# Fitting a nanobody to a HicB family antitoxin

A protein surface that mixes charged and oily side chains poses a chemical problem: a binder must cover the nonpolar groups without stripping water from charges that it cannot pair. The target here, a HicB family antitoxin from an Acidobacteriota toxin-antitoxin system, presented such a mixture to a 116-residue nanobody.

Target sequence: MEYKGFNAKVEYSADDEVFWGRLLGVDDIVTFEGKSVRELKRSMKDSVEFYLDICSRAGQEPRKKFSGKLLLRLTPELHAEIAKAAEASGQSINEWSKRVFQQAVKG

Starting nanobody: QVQLVESGGGLVQPGGRLRLSCAASGFTFRFNAMQWYRQSPGTERELVAAIDSGGGLTDYGDSVKGRFTISRDNAKTTVYLEMNSLKPEDTATYYCSARAGGVQYWGRGTQVTVSS

The two are predicted to dock like this:
């Protein structure tokens, strides 16, 4: 689940008979609940808006420190092209991609 | 059914203190942030304090910072507002609030009156 660039992990609680979500990539514990997908989406929106408002008023950054780990979703075609490019240069996909990202960030 | 029941309001002298409680039921208390609002006649409700589900992140309205403290007890499904150094301008109906399932719920309120 995603809202305004935040992701949430969704789980089912059998004891409470409810679905619940927890925001990822934040330093605080921000959770929400719903009994349907519709309720979960509304609850996530409300929780994100509430969290952003509190952080803004407190002068706190809403996002967590970066771990240095990055997960990308790519088309299979693009993934294959990156793998070919990395092999041709004698690098792992990770090493090749880091170099490309470093160049792109420096511009 | 979501129920929020406030208690602990009353009449107190300026400089006094009160502790408000809000007993919550009908939703999963530990998964949801809780808030206190207040309203005087002829005004809009204003946020007094907010606390996240884990209790580690709190926020306060500017007029109550340093005097009021919000806390929660997830085992008792209760949120508290400790009010110190009360002033006449703190006179209002105080409401407990929660958002659950995308809906905002309100208690019936408890009256706090600060008067000499």
């Amino acid at each position: 689940m995603e809202y305004k660039g935040f992701n949430a992990k969704v789980e089912y609680s059998a004891d409470d008979e409810v679905f619940w979500g927890r925001l990822l990539g934040v330093d605080d514990i921000v959770t929400f609940e719903g009994k349907s997908v519709r309720e979960l989406k509304r609850s996530m929106k409300d929780s994100v808006e509430f969290y952003l408002d509190i952080c803004s008023r407190a002068g706190q950054e809403p996002r967590k420190k970066f771990s240095g780990k990055l997960l990308l979703r790519l088309t299979p075609e693009l993934h294959a092209e990156i793998a070919k490019a990395a092999e041709a240069s004698g690098q792992s996909i990770n090493e090749w991609s880091k170099r490309v990202f470093q160049q792109a960030v420096k511009g | 059914q979501v129920q929020l029941v406030e208690s602990g309001g009353g009449l107190v002298q300026p400089g006094g203190r009160l502790r408000l409680s809000c007993a919550a039921s009908g939703f999963t208390f530990r998964f949801n942030a809780m808030q206190w609002y207040r309203q005087s006649p002829g005004t809009e409700r204003e946020l007094v304090a907010a606390i996240d589900s884990g209790g580690g992140l709190t926020d306060y309205g500017d007029s109550v910072k340093g005097r009021f403290t919000i806390s929660r007890d997830n085992a008792k499904t209760t949120v508290y507002l400790e009010m110190n150094s009360l002033k006449p301008e703190d006179t209002a109906t105080y409401y407990c609030s929660a958002r659950a399932g995308g809906v905002q719920y309100w208690g019936r309120g408890t009256q706090v009156t600060v008067s000499s």

Nothing was measured in a laboratory: the structures were computed, and each effect was judged from the predicted interface. Each variant was made from, and compared with, the baseline, meaning the best design up to that point. Residues are numbered sequentially along each chain, without antibody-specific conventions.

## CDR1 and its neighbouring loops

According to the prediction, the Phe31Met/Arg99Asn variant bound the target worse than the starting baseline. It gave up an aromatic ring in CDR1 and a positive charge in CDR3. Neither it nor the starting design could be placed reliably on the target, so no contacts explained the loss.

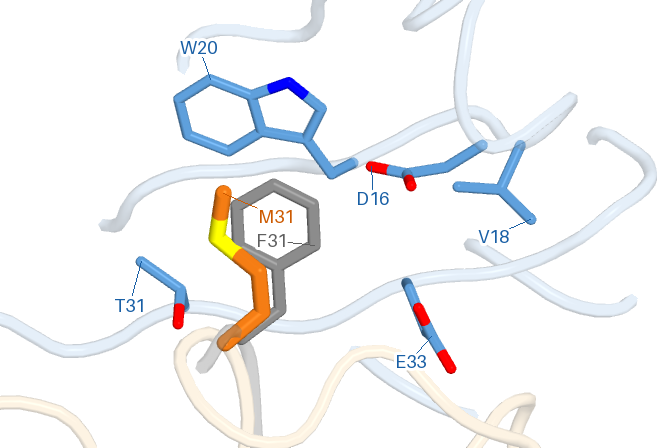
Phe31Met is shown with target Asp16, Val18, Trp20, Thr31 and Glu33, with the old side chain gray, the new one orange and target residues blue. Here and below, any dashes link polar atoms that lie close in one sampled model; the discussion ignores those that don't recur across predictions.

The computed annotation for Arg30Tyr/Gly101Ser was affinity-reducing. A CDR1 charge became an aromatic ring, and a flexible CDR3 glycine gained a small polar side chain. The binding geometry remained uncertain, and neither substitution could be singled out.

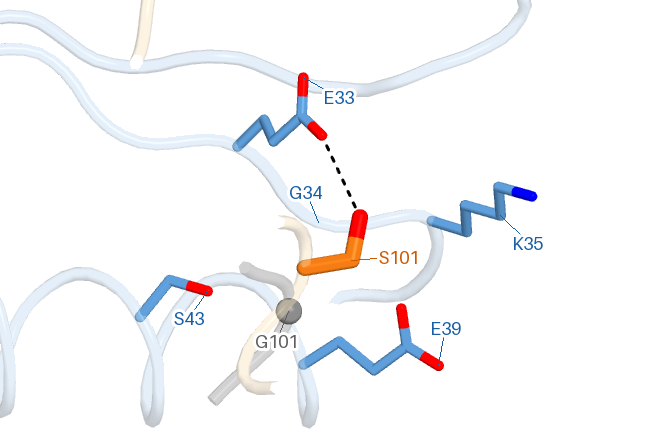
Gly101Ser is shown with target Glu33, Gly34, Lys35, Glu39 and Ser43.

Gly54Asp was evaluated next, and the resulting nanobody was a looser predicted binder than the baseline. Aspartate added a negative charge to CDR2 and restricted its backbone. Either might have mattered, but there was no dependable pose to consult.

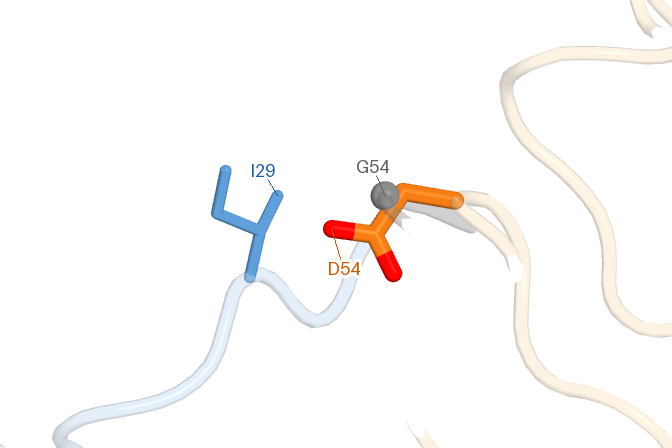
Gly54Asp is shown beside target Ile29.

After Phe31Tyr, the binder was predicted to hold the target about as tightly as the baseline did. This variant did adopt a defined pose. Its Tyr31 rested against target Val18, Trp20 and Glu33, all on strands, and made hydrogen bonds through its backbone to target Thr31 and the backbone of target Phe32. An aromatic ring seemed to suit this spot, but the added hydroxyl brought no clear advantage and was not kept.

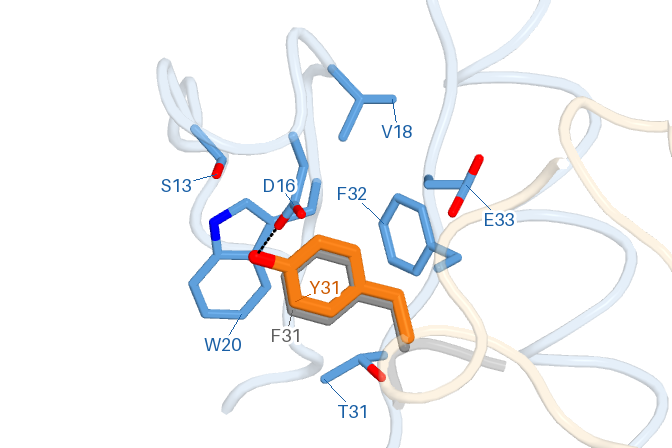
Phe31Tyr is shown among target residues including Val18, Trp20, Thr31, Phe32 and Glu33.

The prediction had the Arg30Asn/Ala100Gly variant binding worse than the baseline. It removed a CDR1 charge and probably made CDR3 more flexible. With no settled placement before or after, the cause stayed open.

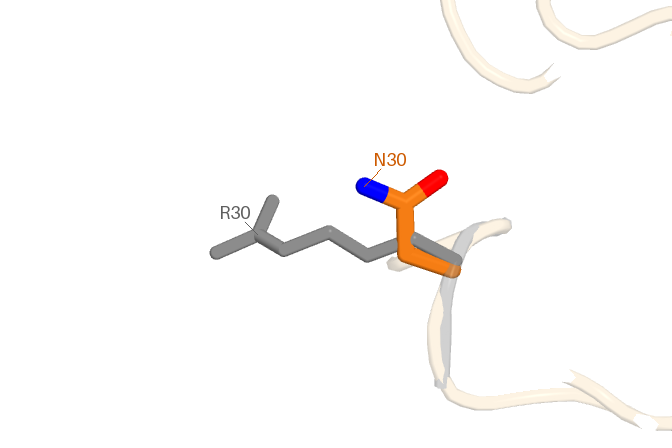
Arg30Asn is shown with the old binder laid onto the new pose and no target residue near enough to draw.

Phe31Ile was annotated as affinity-reducing in the prediction. Isoleucine kept this CDR1 position hydrophobic but replaced a flat ring with a branched chain. The pose was unresolved, although the contrast with tyrosine suggested that oiliness alone was insufficient.

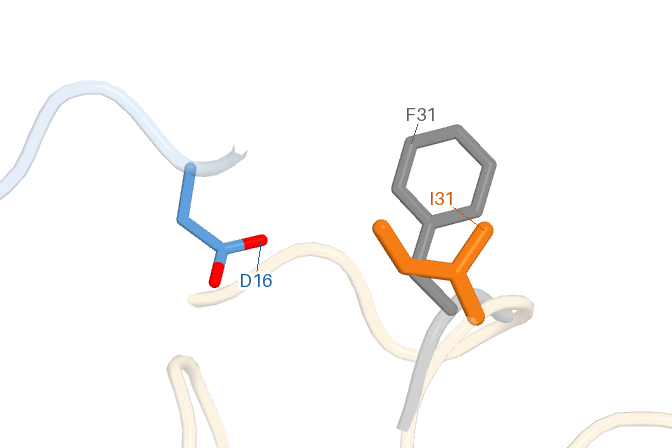
Phe31Ile is shown with target Asp16, the old binder laid onto the new pose.

When Thr28Lys/Phe31Val was evaluated, the result was a looser predicted binder than the baseline. CDR1 gained a long cationic side chain and again lost its ring. This fitted an aromatic preference at position 31, but no trustworthy contacts emerged, and the lysine could also have contributed.

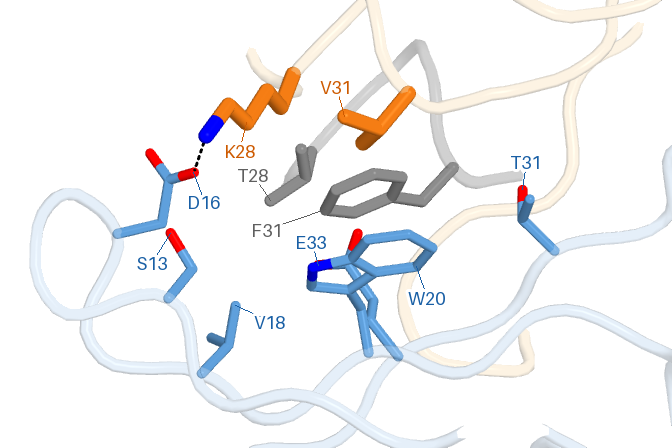
Thr28Lys/Phe31Val is shown with target Ser13, Asp16, Val18, Trp20, Thr31 and Glu33.

After Phe27Tyr/Thr28Val, the modelled hold on the target was about as tight as the baseline's. One CDR1 residue gained a hydroxyl and its neighbour lost one, while the placement stayed ambiguous. The starting design remained the baseline.

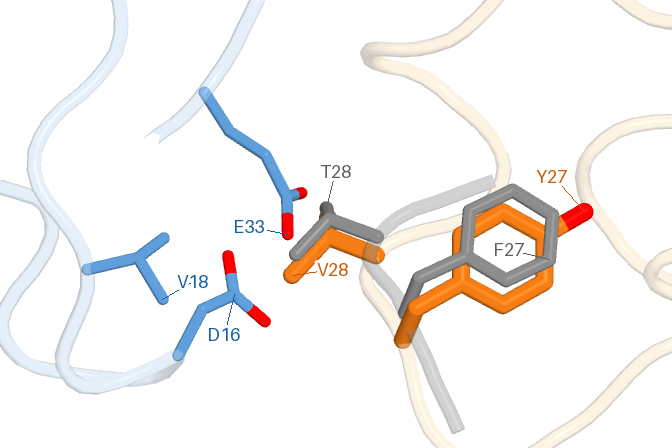
Phe27Tyr/Thr28Val is shown with target Asp16, Val18 and Glu33.

## Where CDR1 and CDR2 face the helix and strands

According to the prediction, the Asp52Leu variant bound far better than the baseline. The previously unplaced nanobody now sat in a defined pose, with Leu52 of CDR2 against Phe50 and Tyr51 on a target helix. Burying a carboxylate against aromatic rings is costly, whereas leucine, of similar size, can cover them favorably. That difference probably explained the gain, and this variant became the baseline.

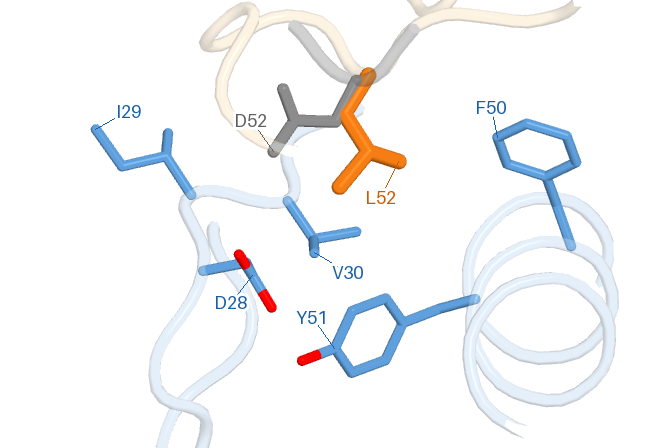
Asp52Leu is shown with target Asp28, Ile29, Val30, Phe50 and Tyr51.

The computed annotation for Phe31Glu was strongly affinity-reducing. In the baseline, binder Phe31 lay against target Val18, Trp20 and Glu33, its backbone hydrogen-bonded to target Thr31 and Phe32. With glutamate, the pose was no longer reliable. The likely penalty was twofold: lost ring packing and a negative charge beside target Glu33.

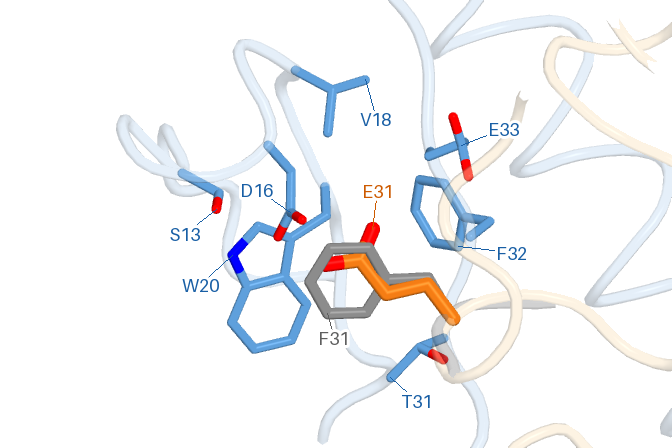
Phe31Glu is laid onto the earlier design's pose, with target residues including Val18, Trp20, Thr31, Phe32 and Glu33.

Leu52Lys/Arg99Asn came next, and it gave a far looser predicted binder than the baseline. Binder Leu52 had covered target Phe50 and Tyr51, while binder Arg99 had formed a salt bridge with target Asp46. The variant could not be docked with confidence. Returning a charge to the aromatic patch and removing an ion pair were both plausible causes, but their shares could not be separated.

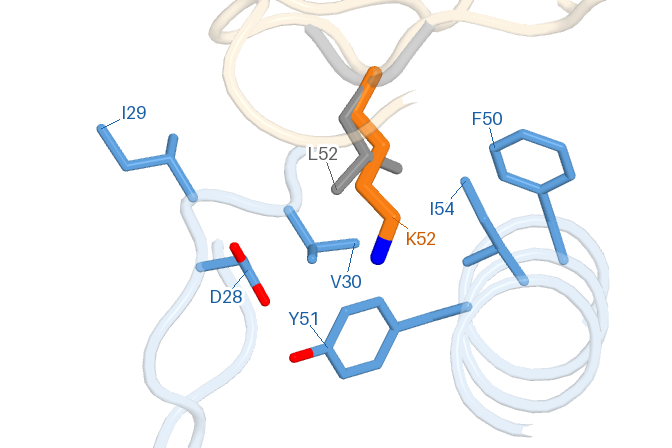
Leu52Lys is laid onto the earlier design's pose, with target residues including Val30, Phe50, Tyr51 and Ile54.

After Thr28Leu/Ser53Asn, the binder was expected to hold on much more loosely than the baseline. Binder Thr28 had touched target Asp16 and made a backbone hydrogen bond to target Glu33, and binder Ser53 had hydrogen-bonded to target Thr31. The defined pose disappeared, perhaps because one or both larger side chains fitted poorly so near the target. The baseline still carried only Asp52Leu.

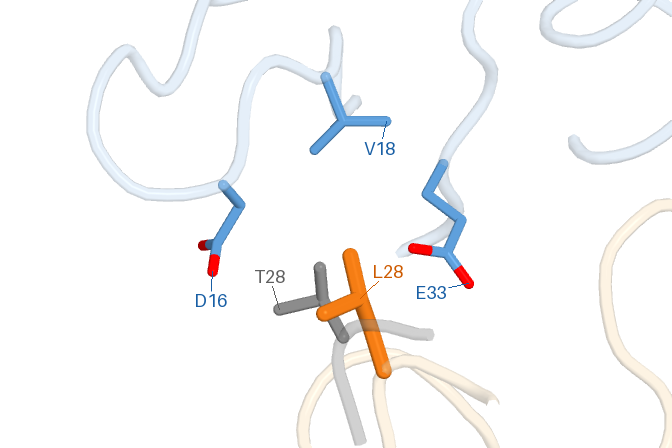
Thr28Leu is shown with target Asp16, Val18 and Glu33.

## CDR3 at the junction of strand and helix

The prediction had the Gly101Arg/Val103Thr variant binding better than the baseline. Binder Gly101 had offered only a backbone hydrogen bond to target Ser43. Arg101 kept that bond, stretched along target Glu33, Gly34, Lys35 and Glu39, and formed a salt bridge with Glu33. Binder Val103 had made no consistent contact, and Thr103 only grazed target Arg42.

Elsewhere, binder Thr28 gained a hydrogen bond to target Glu33, and binder Phe31 gained packing against target Thr31. The contacts suggested a useful role for arginine, but neither substitution was tested alone. Both were carried forward.

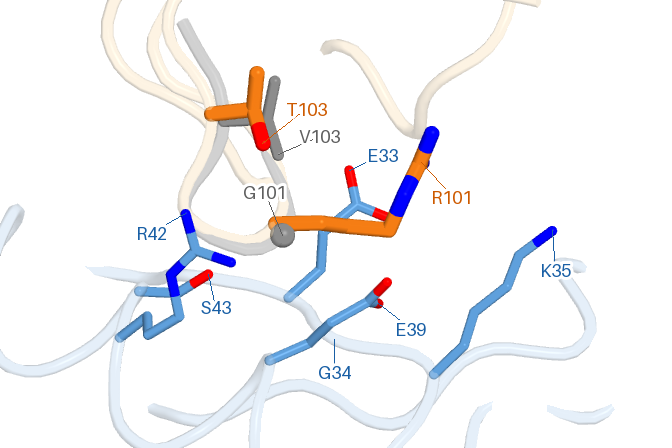
Gly101Arg/Val103Thr is shown with target Glu33, Gly34, Lys35, Glu39, Arg42 and Ser43.

## Around target Phe50

Ala33Asn/Ala50Ser was annotated as affinity-enhancing in the prediction. Both alanines, in CDR1 and CDR2 respectively, had touched target Phe50, and both polar replacements did too. Binder Leu52 additionally reached target Val30. A small adjustment in fit may have helped, although the contacts did not clearly explain the gain. The pair joined the baseline.

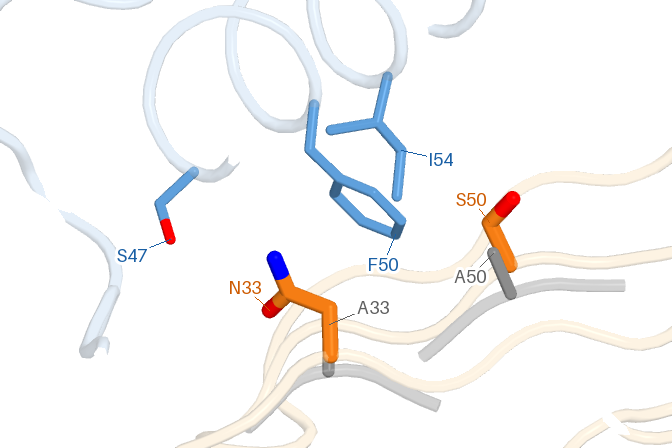
Ala33Asn/Ala50Ser is shown with target Ser47, Phe50 and Ile54.

## Around target Glu33

Asn32Ala/Gly54Asp was then evaluated, and it yielded a looser predicted binder than the baseline. Binder Asn32 had packed against target Glu33 and hydrogen-bonded to it, whereas Ala32 merely brushed target Thr31. Binder Asp54 leaned on target Ile29, which Gly54 had scarcely reached.

Hydrogen bonds from binder Phe31 and Ser53 to the target's backbone were also lost, although binder Arg99 regained a salt bridge with target Asp46. Weaker bonding along the strand was a plausible cause. Gly54Asp had already been unfavorable alone in the starting design, however, so the alanine could not simply be blamed. Neither was kept.

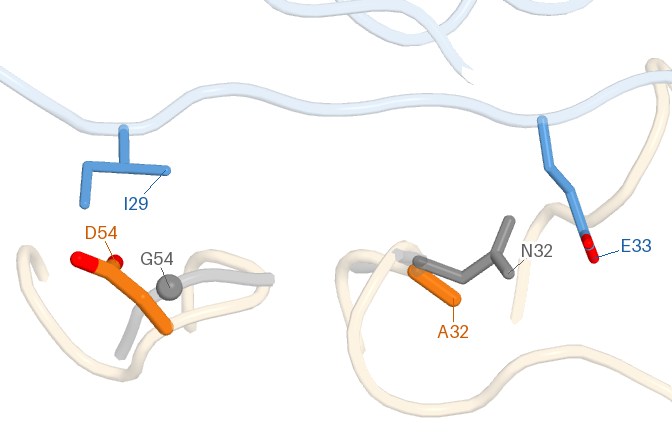
Asn32Ala/Gly54Asp is shown with target Ile29 and Glu33.

After Arg30Tyr/Arg101Gly, the modelled hold on the target was far looser than the baseline's. The salt bridge from binder Arg30 to target Asp16 gave way to a tyrosine hydrogen bond. Binder Gly101 retained the backbone bond to target Ser43 but lost the arginine's packing and its salt bridge with target Glu33. Binder Arg99 again paired with target Asp46, which apparently could not offset the combined losses. The variant was set aside.

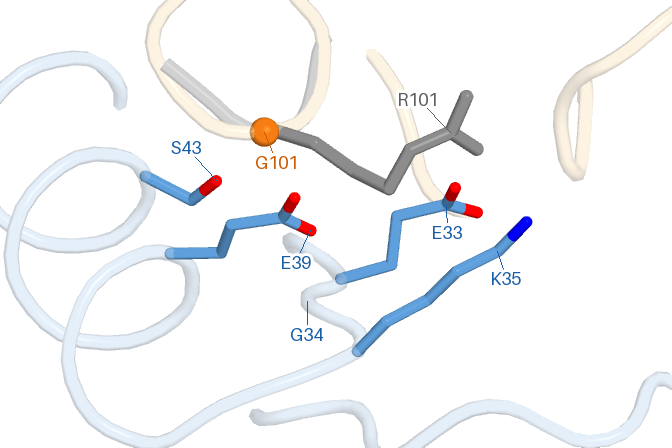
Arg101Gly is shown with target Glu33, Gly34, Lys35, Glu39 and Ser43.

## The whole interface

The best design carried Ala33Asn/Ala50Ser/Asp52Leu/Gly101Arg/Val103Thr. It had a confidently modelled interface and was predicted to bind far better than the starting nanobody.

Final sequence: QVQLVESGGGLVQPGGRLRLSCAASGFTFRFNNMQWYRQSPGTERELVASILSGGGLTDYGDSVKGRFTISRDNAKTTVYLEMNSLKPEDTATYYCSARARGTQYWGRGTQVTVSS

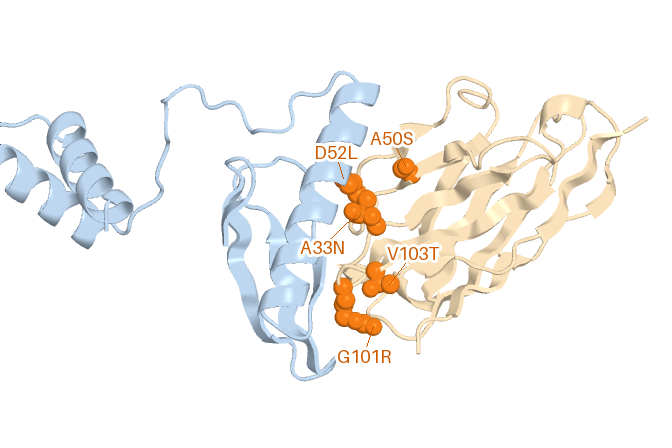
The final complex is shown with the target pale blue, the binder pale orange and the side chains that differ from the start as orange spheres.

The predictions favored two hydrophobic anchors. One was leucine at binder position 52, against target Val30, Phe50 and Tyr51, the only substitution shown to help on its own. The other was an aromatic ring at binder position 31, over target Val18 and Trp20. Phenylalanine and tyrosine fared alike there in the starting design, and every variant without the ring fared worse than its baseline.

Around these anchors, the predictions favored compact polar side chains: binder Thr28 and Asn32 bonding to target Glu33, binder Ser53 bonding to target Thr31, and the binder's Asn33 and Ser50 together beside target Phe50. They also favored designs with arginines at binder positions 30, 99 and 101, facing target Asp16, Asp46 and Glu33 respectively, although that evidence came entirely from paired substitutions. Binder Leu57 and Asp59 extended the interface over target Ile54, with Asp59 pairing with target Arg57, but neither was varied.

The changes to avoid, by the same predictions, were a charge at either anchor, aspartate at binder position 54, enlarging binder positions 28 and 53 together, and stripping away the arginines and hydrogen-bond donors that met the target's acidic side chains.